The target is a multi-ubiquitin domain-containing protein from Bradyrhizobium, possibly a single domain of it.

Target sequence: MTSQAIEDTEKKPDDHGKDFVEVSIDGKPKSIHRGSYTLPDLKQALGVDASLDLDVIEKDGAFHTIGDNERTTVKEGEKFISHVKKGGSS

Starting nanobody, numbered sequentially along the chain: QVQLVESGGGSVQAGGSLRLSCVASGDTFSIYVMGWFRQAPGKEREGVAALLVGFGYTYYADSVKGRFTVSLDNAKNTVYLQMNSLKPEDTALYYCAASKDYPRNLSIESDYDYWGQGTQVTVSA

Predicted complex (target, then binder):
Amino acid sequence: MTSQAIEDTEKKPDDHGKDFVEVSIDGKPKSIHRGSYTLPDLKQALGVDASLDLDVIEKDGAFHTIGDNERTTVKEGEKFISHVKKGGSS
Amino acid sequence: QVQLVESGGGSVQAGGSLRLSCVASGDTFSIYVMGWFRQAPGKEREGVAALLVGFGYTYYADSVKGRFTVSLDNAKNTVYLQMNSLKPEDTALYYCAASKDYPRNLSIESDYDYWGQGTQVTVSA
């Protein structure tokens, strides 16, 4: 029994596949890292002003406003819309 | 008032293609979304595809993803539905719809204010 097999596994985990995905923000393509984002980090990655709301269009066609404490998993083809907060004491 | 007129329906064999057109006229410059719905006999009308004007975002029902493509020609105020790889299950009356409001859901017919008369698509086995 040889211990050389252990040494062959010292290579670090690779993430060298395409780590960037193309999404859309306000109708324009943007390349950002795939993965999980806080809302502030997502706005920064998309170039969206921190004071705006950010919606994502869900698979079922619904517009979902991303909450302040909500993490968003970004993957290929996500569609985002920024907008001023809807007024509304309705 | 917005008026919508569909055309391009017809009969095809399974595996065939059709392209539907919907021409919008009247007060069209404030339309936010245009969409396609369909209704098979004895079934409820269902959302098929939609396009957000200005953003170019599209939505597709799962049953048509990869086979149908919605597109817009702004200069002609015309939305198209390219339907490829048609199946008998796609047989339905197809409607064009539009809204001047920011929708809550692209697939829900109550979010659309204007409707065309429909064009029949029939796909035979």
């Amino acid at each position: 029994m040889t211990s050389q097999a252990i040494e062959d596994t010292e290579k670090k985990p690779d993430d060298h596949g395409k780590d960037f995905v193309e999404v859309s923000i306000d109708g324009k393509p943007k390349s950002i890292h795939r993965g999980s984002y806080t809302l502030p980090d997502l706005k920064q990655a998309l170039g969206v002003d921190a004071s705006l709301d950010l919606d994502v269009i869900e698979k079922d066609g619904a517009f979902h406003t991303i909450g302040d404490n909500e993490r968003t998993t970004v993957k290929e083809g996500e569609k985002f819309i920024s907008h001023v907060k809807k007024g509304g004491s309705s | 008032q917005v008026q919508l007129v569909e055309s391009g329906g017809g009969s095809v064999q399974a595996g065939g293609s059709l392209r539907l057109s919907c021409v919008a006229s009247g007060d069209t410059f404030s339309i936010y979304v245009m969409g396609w719905f369909r209704q098979a006999p004895g079934k409820e009308r269902e959302g098929v595809a939609a396009l957000l004007v200005g953003f170019g975002y599209t939505y597709y029902a799962d049953s048509v993803k990869g086979r149908f493509t919605v597109s817009l020609d702004n200069a002609k105020n015309t939305v198209y539905l390219q339907m490829n790889s048609l199946k008998p299950e796609d047989t339905a009356l197809y409607y064009c719809a539009a809204s001047k409001d920011y929708p809550r859901n692209l697939s829900i017919e109550s979010d659309y204010d204007y409707w065309g008369q429909g064009t029949q698509v029939t796909v035979s086995a």

All structures and outcomes here were computed, and none was measured in the laboratory.

## Candidate 1: P103G

P103G, in the nanobody's CDR3, was predicted to weaken binding. The proline had rested against the target's F63, and with glycine the complex could not be modelled reliably. Losing the ring may have cost both that contact and some loop stiffness. The starting design was kept.

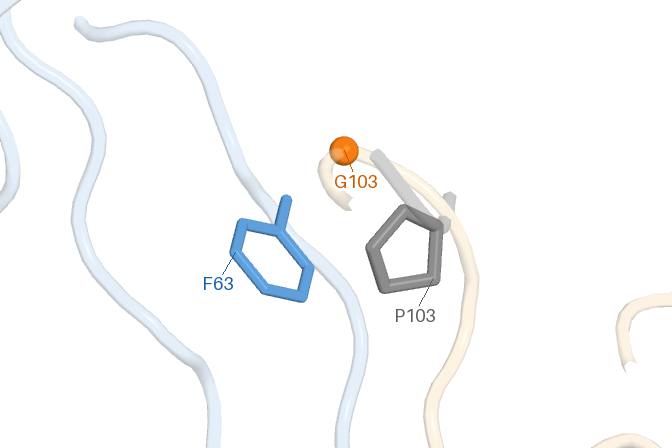
P103G near target F63, with the candidate overlaid on the earlier pose, the old side chain gray, the new one orange and the target blue. Only one of the repeated predictions is pictured each time, with dashes for its possible hydrogen bonds; only those that persist from model to model count as bonds in the text.

## Candidate 2: I108L

Predicted affinity increased with I108L, and this candidate became the best design so far. Neither isoleucine nor leucine at this CDR3 position made lasting contact with the target, so the contacts did not explain the gain.

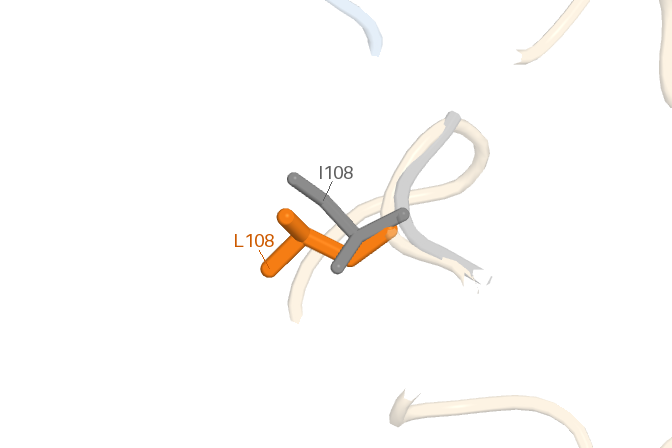
I108L, with no target residue near enough to draw.

## Candidate 3: Y59L

Y59L, in CDR2, was expected to hurt and was dropped. Tyrosine had lain against the target's D60 and G61, whereas leucine only grazed G61. In this setting, the shorter side chain seemed unable to cover the same surface.

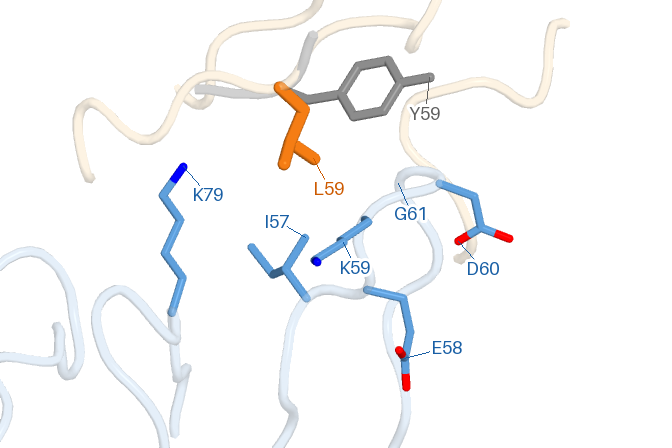
Y59L and nearby target residues, including I57, D60 and G61.

## Candidate 4: V53P

With V53P, predicted binding was stronger, so the replacement was carried forward. This CDR2 position had no persistent target contact before or after, and the nanobody's S107 even lost its hydrogen bond to the backbone of target D60. Proline restricts backbone motion and may have steadied the loop, but the contacts offered no explanation.

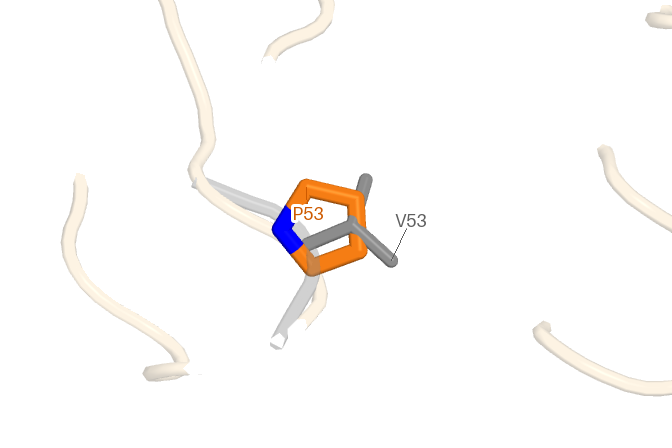
V53P, with no target residue within drawing range.

## Candidate 5: Y57R

Y57R was predicted to be very harmful and was discarded. This CDR2 tyrosine had hydrogen-bonded to the backbone of the target's S24, D26, G27 and F80, while nestling against S24, G27, I57, K79, F80 and I81. Arginine gave no dependable pose. A flexible, charged side chain was probably a poor substitute for a flat ring with a polar tip.

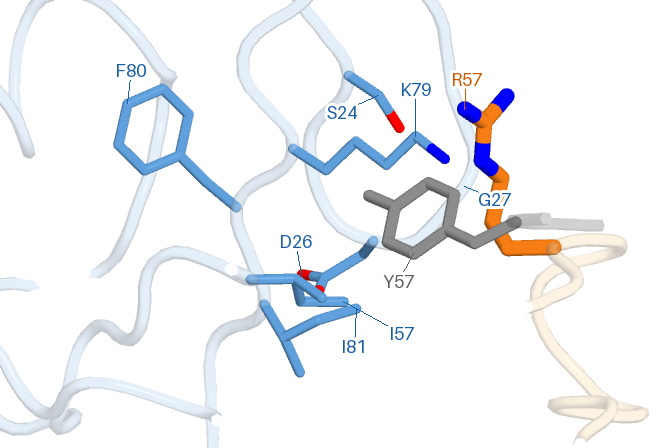
Y57R among target S24, D26, G27, I57, K79, F80 and I81.

## Candidate 6: Y57D

Predicted affinity decreased sharply with Y57D, which was also set aside. In place of the tyrosine's network, aspartate made only a hydrogen bond to target S24, and the nanobody's F55 lost contact with target G27. Aspartate was polar but apparently too short to fill the site.

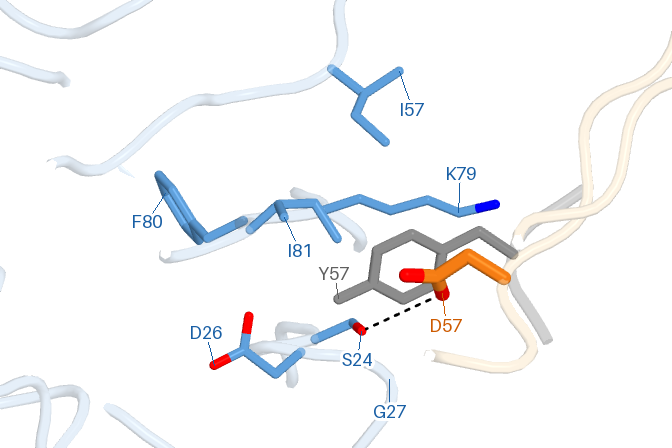
Y57D with target residues including S24, G27 and I81.

## Candidate 7: F55S + L106V

Together, F55S + L106V were predicted to weaken binding greatly, and neither was kept. In CDR2, F55 had covered the target's D26, G27 and I81, but serine reached only D26. In CDR3, valine preserved leucine's backbone hydrogen bond to target G61 and its contacts with G61 and F63.

The nanobody's Y57 lost its hydrogen bonds to target S24 and D26, although it gained contact with F63, and nanobody S107 regained its bond to target D60. The lost contacts pointed toward F55S, but neither replacement was tested alone.

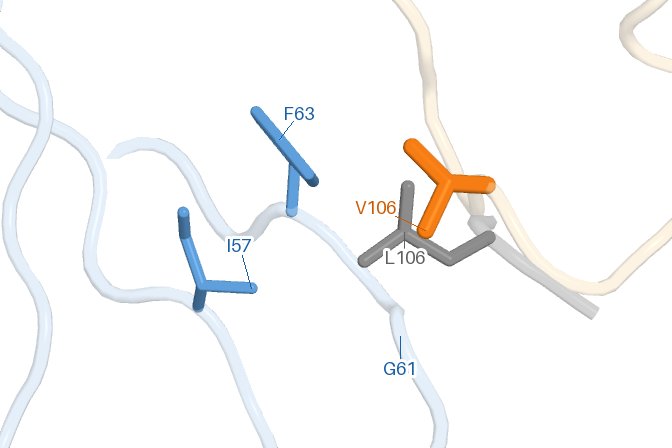
The L106V replacement beside target I57, G61 and F63.

## Candidate 8: Y57F

Y57F was expected to hurt badly and was not adopted. Phenylalanine still touched the target's I57, K79 and I81, but the tyrosine's hydrogen bonds were gone, as was the bond from the backbone of nanobody T58 to target K79. The two side chains differ only by a hydroxyl, so that group appeared essential for seating the ring against the target's backbone.

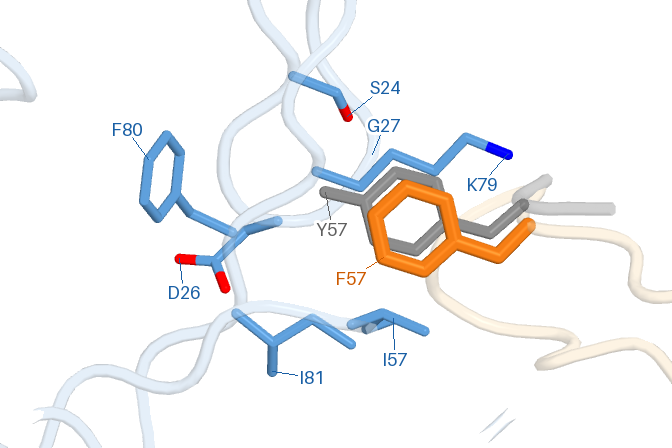
Y57F with target residues including S24, I57, K79 and I81.

## Candidate 9: N105L

Predicted binding was weaker with N105L, leaving the best design so far unchanged. Leucine at this CDR3 position kept asparagine's contacts with the target's G61 and A62 and added D60, while nanobody Y32 reached target F63. However, nanobody Y102 lost its hydrogen bond and packing with target D55. The added nonpolar contact, partly against an acidic residue, may not have made up for that loss.

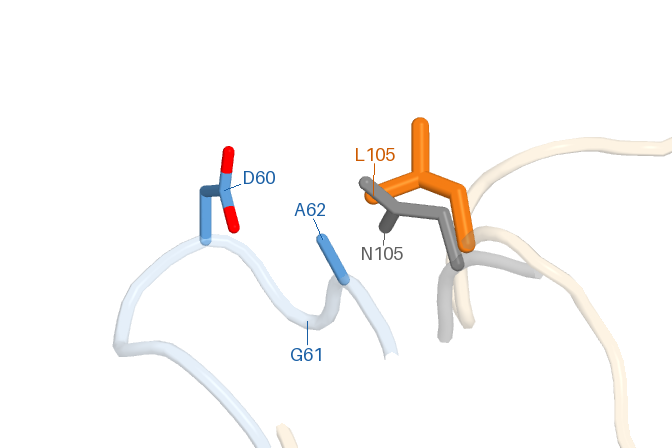
N105L beside target D60, G61 and A62.

## Candidate 10: D101R

D101R was predicted to be helpful and joined the best design so far. Neither residue at this CDR3 position held a contact with the target, and nanobody Y102 lost some packing against target D55. Reversing the charge might have suited a site containing the acidic D55 and D60, though no direct contact supported that inference.

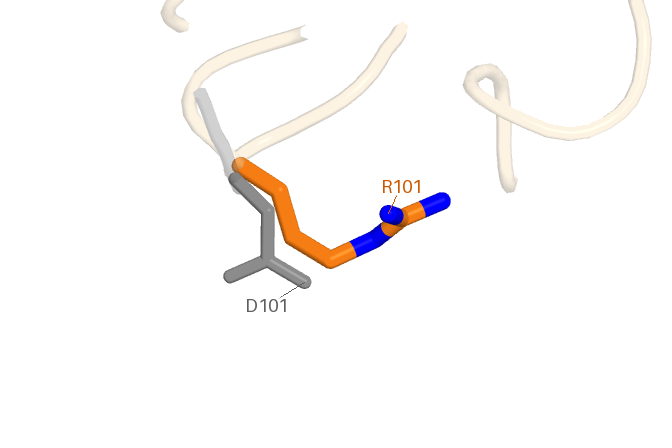
D101R, with no target residue close enough to show.

## Candidate 11: Y102R + E109V

The CDR3 pair Y102R + E109V was predicted to strengthen binding, and both were retained. Tyrosine had hydrogen-bonded to the target's D55 and touched F63 and I81. Arginine formed a salt bridge with D55, stayed against F63, and both touched and hydrogen-bonded to H83. Position 109 had no stable target contact with either residue.

Elsewhere, nanobody Y32 met target F63, and nanobody N105 bonded to the backbone of target D60. The salt bridge was a plausible source of the gain, but removing the glutamate's negative charge could also have contributed.

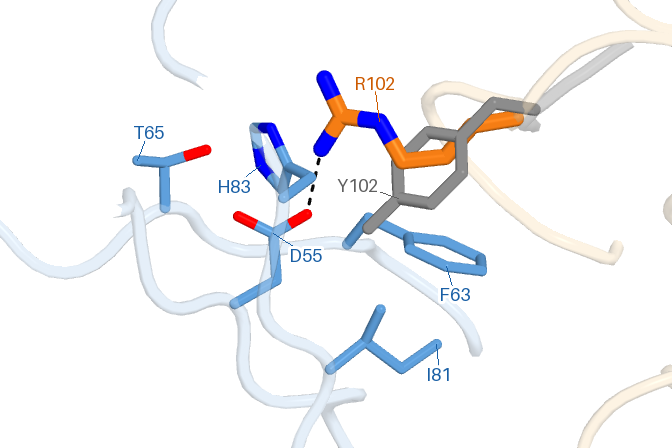
Y102R with target D55, F63, T65, I81 and H83.

## Candidate 12: S107R

S107R was predicted to be harmless but of no real benefit, so serine stayed in this CDR3 position. Serine had only brushed target D60, whereas arginine hydrogen-bonded to its backbone. Nanobody Y59 gained a bond to the backbone of target K59, while nanobody T58 lost its bond to target K79. These changes may have roughly cancelled.

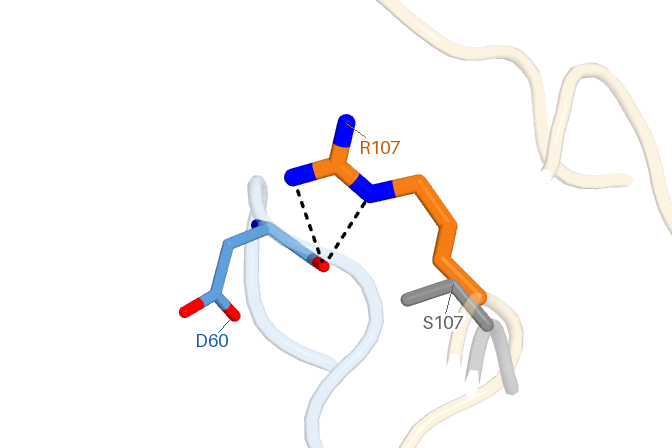
S107R beside target D60.

## Candidate 13: Y59L + N105R + L106F

Predicted affinity increased with Y59L + N105R + L106F, and all three entered the best design so far. At position 59, tyrosine's contacts with the target's D60 and G61, including a hydrogen bond, gave way to leucine's contacts with the hydrophobic I57 and F63. R105 kept asparagine's bond to the backbone of target D60 and its contacts with G61 and A62, and added a salt bridge to D60. F106 remained bonded to and resting on target G61, but lacked leucine's contact with F63.

Nanobody R102 gained a hydrogen bond to target T65, while nanobody Y32, F55 and T58 lost contacts with target F63, G27 and K79, respectively. Y59L had been predicted to hurt on its own. Its new neighbors may have given it a better fit or simply outweighed its cost.

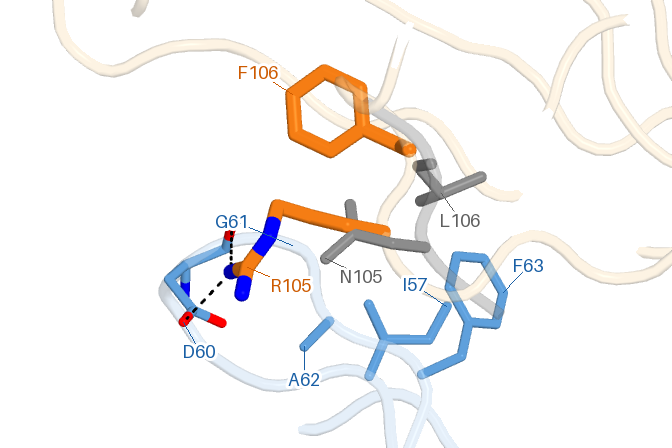
N105R + L106F with target I57, D60, G61, A62 and F63.

## Candidate 14: R102F

With R102F, predicted binding was far weaker, and arginine was retained. Phenylalanine lay against the target's F63 and I81 but gave up the salt bridge to D55 and the hydrogen bond to T65. Tyrosine and arginine had both offered D55 a polar partner, which a bare ring could not do. This suggested that hydrophobic contact alone was insufficient here.

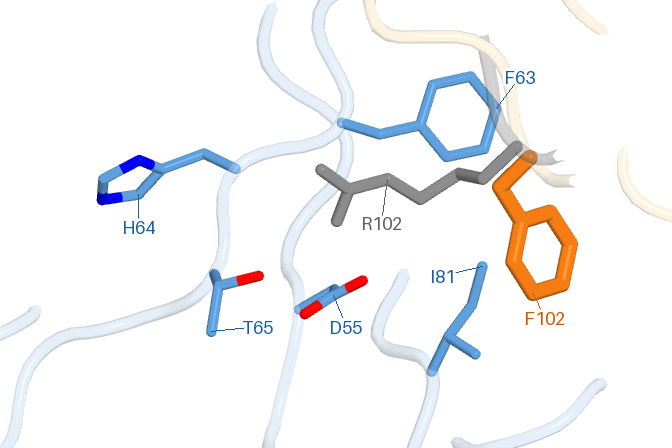
R102F with target D55, F63, H64, T65 and I81.

## Candidate 15: F106L

The reversal F106L was predicted to be harmful, so phenylalanine stayed. Leucine kept the backbone bond and contact with target G61, and both it and nanobody Y32 regained target F63. However, nanobody L59 lost F63, and nanobody R105 lost its bond to the backbone of target D60. This candidate isolated a benefit of phenylalanine in this setting, perhaps from holding its neighbors in place.

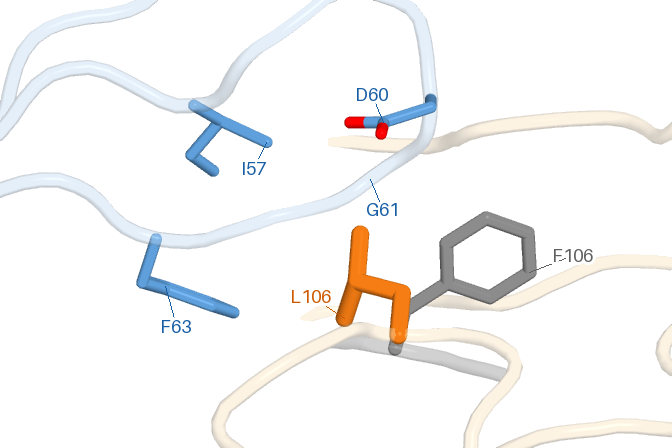
F106L beside target I57, D60, G61 and F63.

## Candidate 16: Y57Q

Y57Q was predicted to weaken binding severely and was rejected. Glutamine hydrogen-bonded to the target's S24 and touched K79 and I81, and nanobody L52 also reached target I81, but the tyrosine's broad network was lost. As with arginine, aspartate and phenylalanine, offering only polarity or only a ring seemed inadequate.

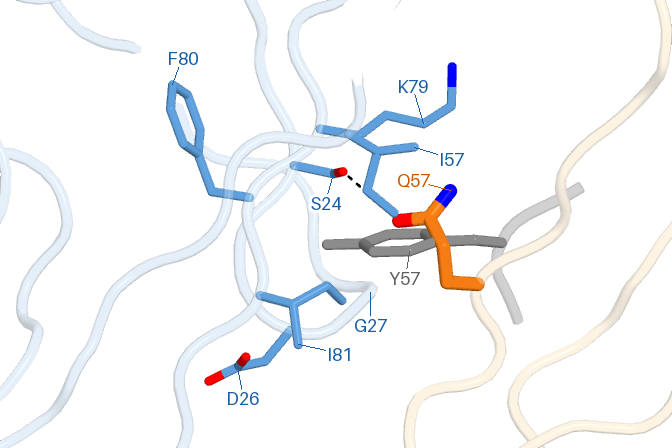
Y57Q among target S24, D26, G27, I57, K79, F80 and I81.

## The final design

Candidate 13 was the best overall, carrying V53P + Y59L + D101R + Y102R + N105R + L106F + I108L + E109V. Its interface was modelled with confidence, and its predicted binding was far stronger than that of the starting nanobody.

Final sequence: QVQLVESGGGSVQAGGSLRLSCVASGDTFSIYVMGWFRQAPGKEREGVAALLPGFGYTLYADSVKGRFTVSLDNAKNTVYLQMNSLKPEDTALYYCAASKRRPRRFSLVSDYDYWGQGTQVTVSA

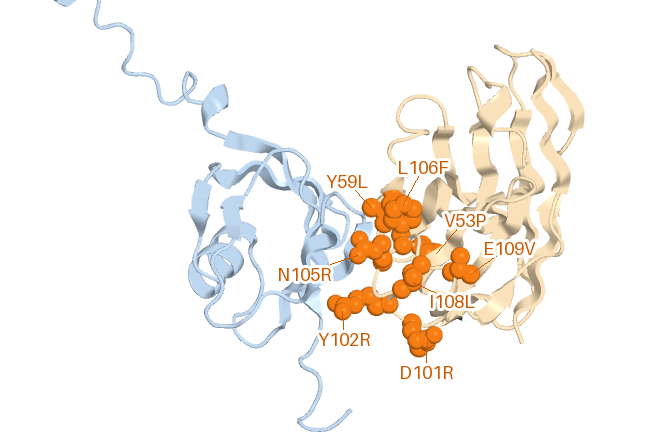
The final complex, with the target pale blue, the nanobody pale orange and the replaced side chains as orange spheres.

In CDR2, the predictions favored tyrosine at 57, supplying both a ring against the target's I57, K79 and I81 and hydrogen bonds to the backbone of S24, D26, G27 and F80. They also supported, less directly, keeping nanobody F55 over target D26 and I81.

In CDR3, they favored arginine at 102 facing target D55, and the best combination placed another arginine at 105 facing target D60. Target F63 was covered by the nanobody's nonpolar L52, L59 and P103, while nanobody R104 and F106 paired backbone to backbone with target F63 and G61. Phenylalanine was preferred to leucine at 106 in this setting. Nanobody P53, R101 and L108 were also favored, for reasons the contacts did not reveal.

The predictions argued against replacing the nanobody's Y57, putting glycine at 103, shortening Y59 in isolation, or using purely hydrophobic side chains at 102 and 105, beside the target's aspartates.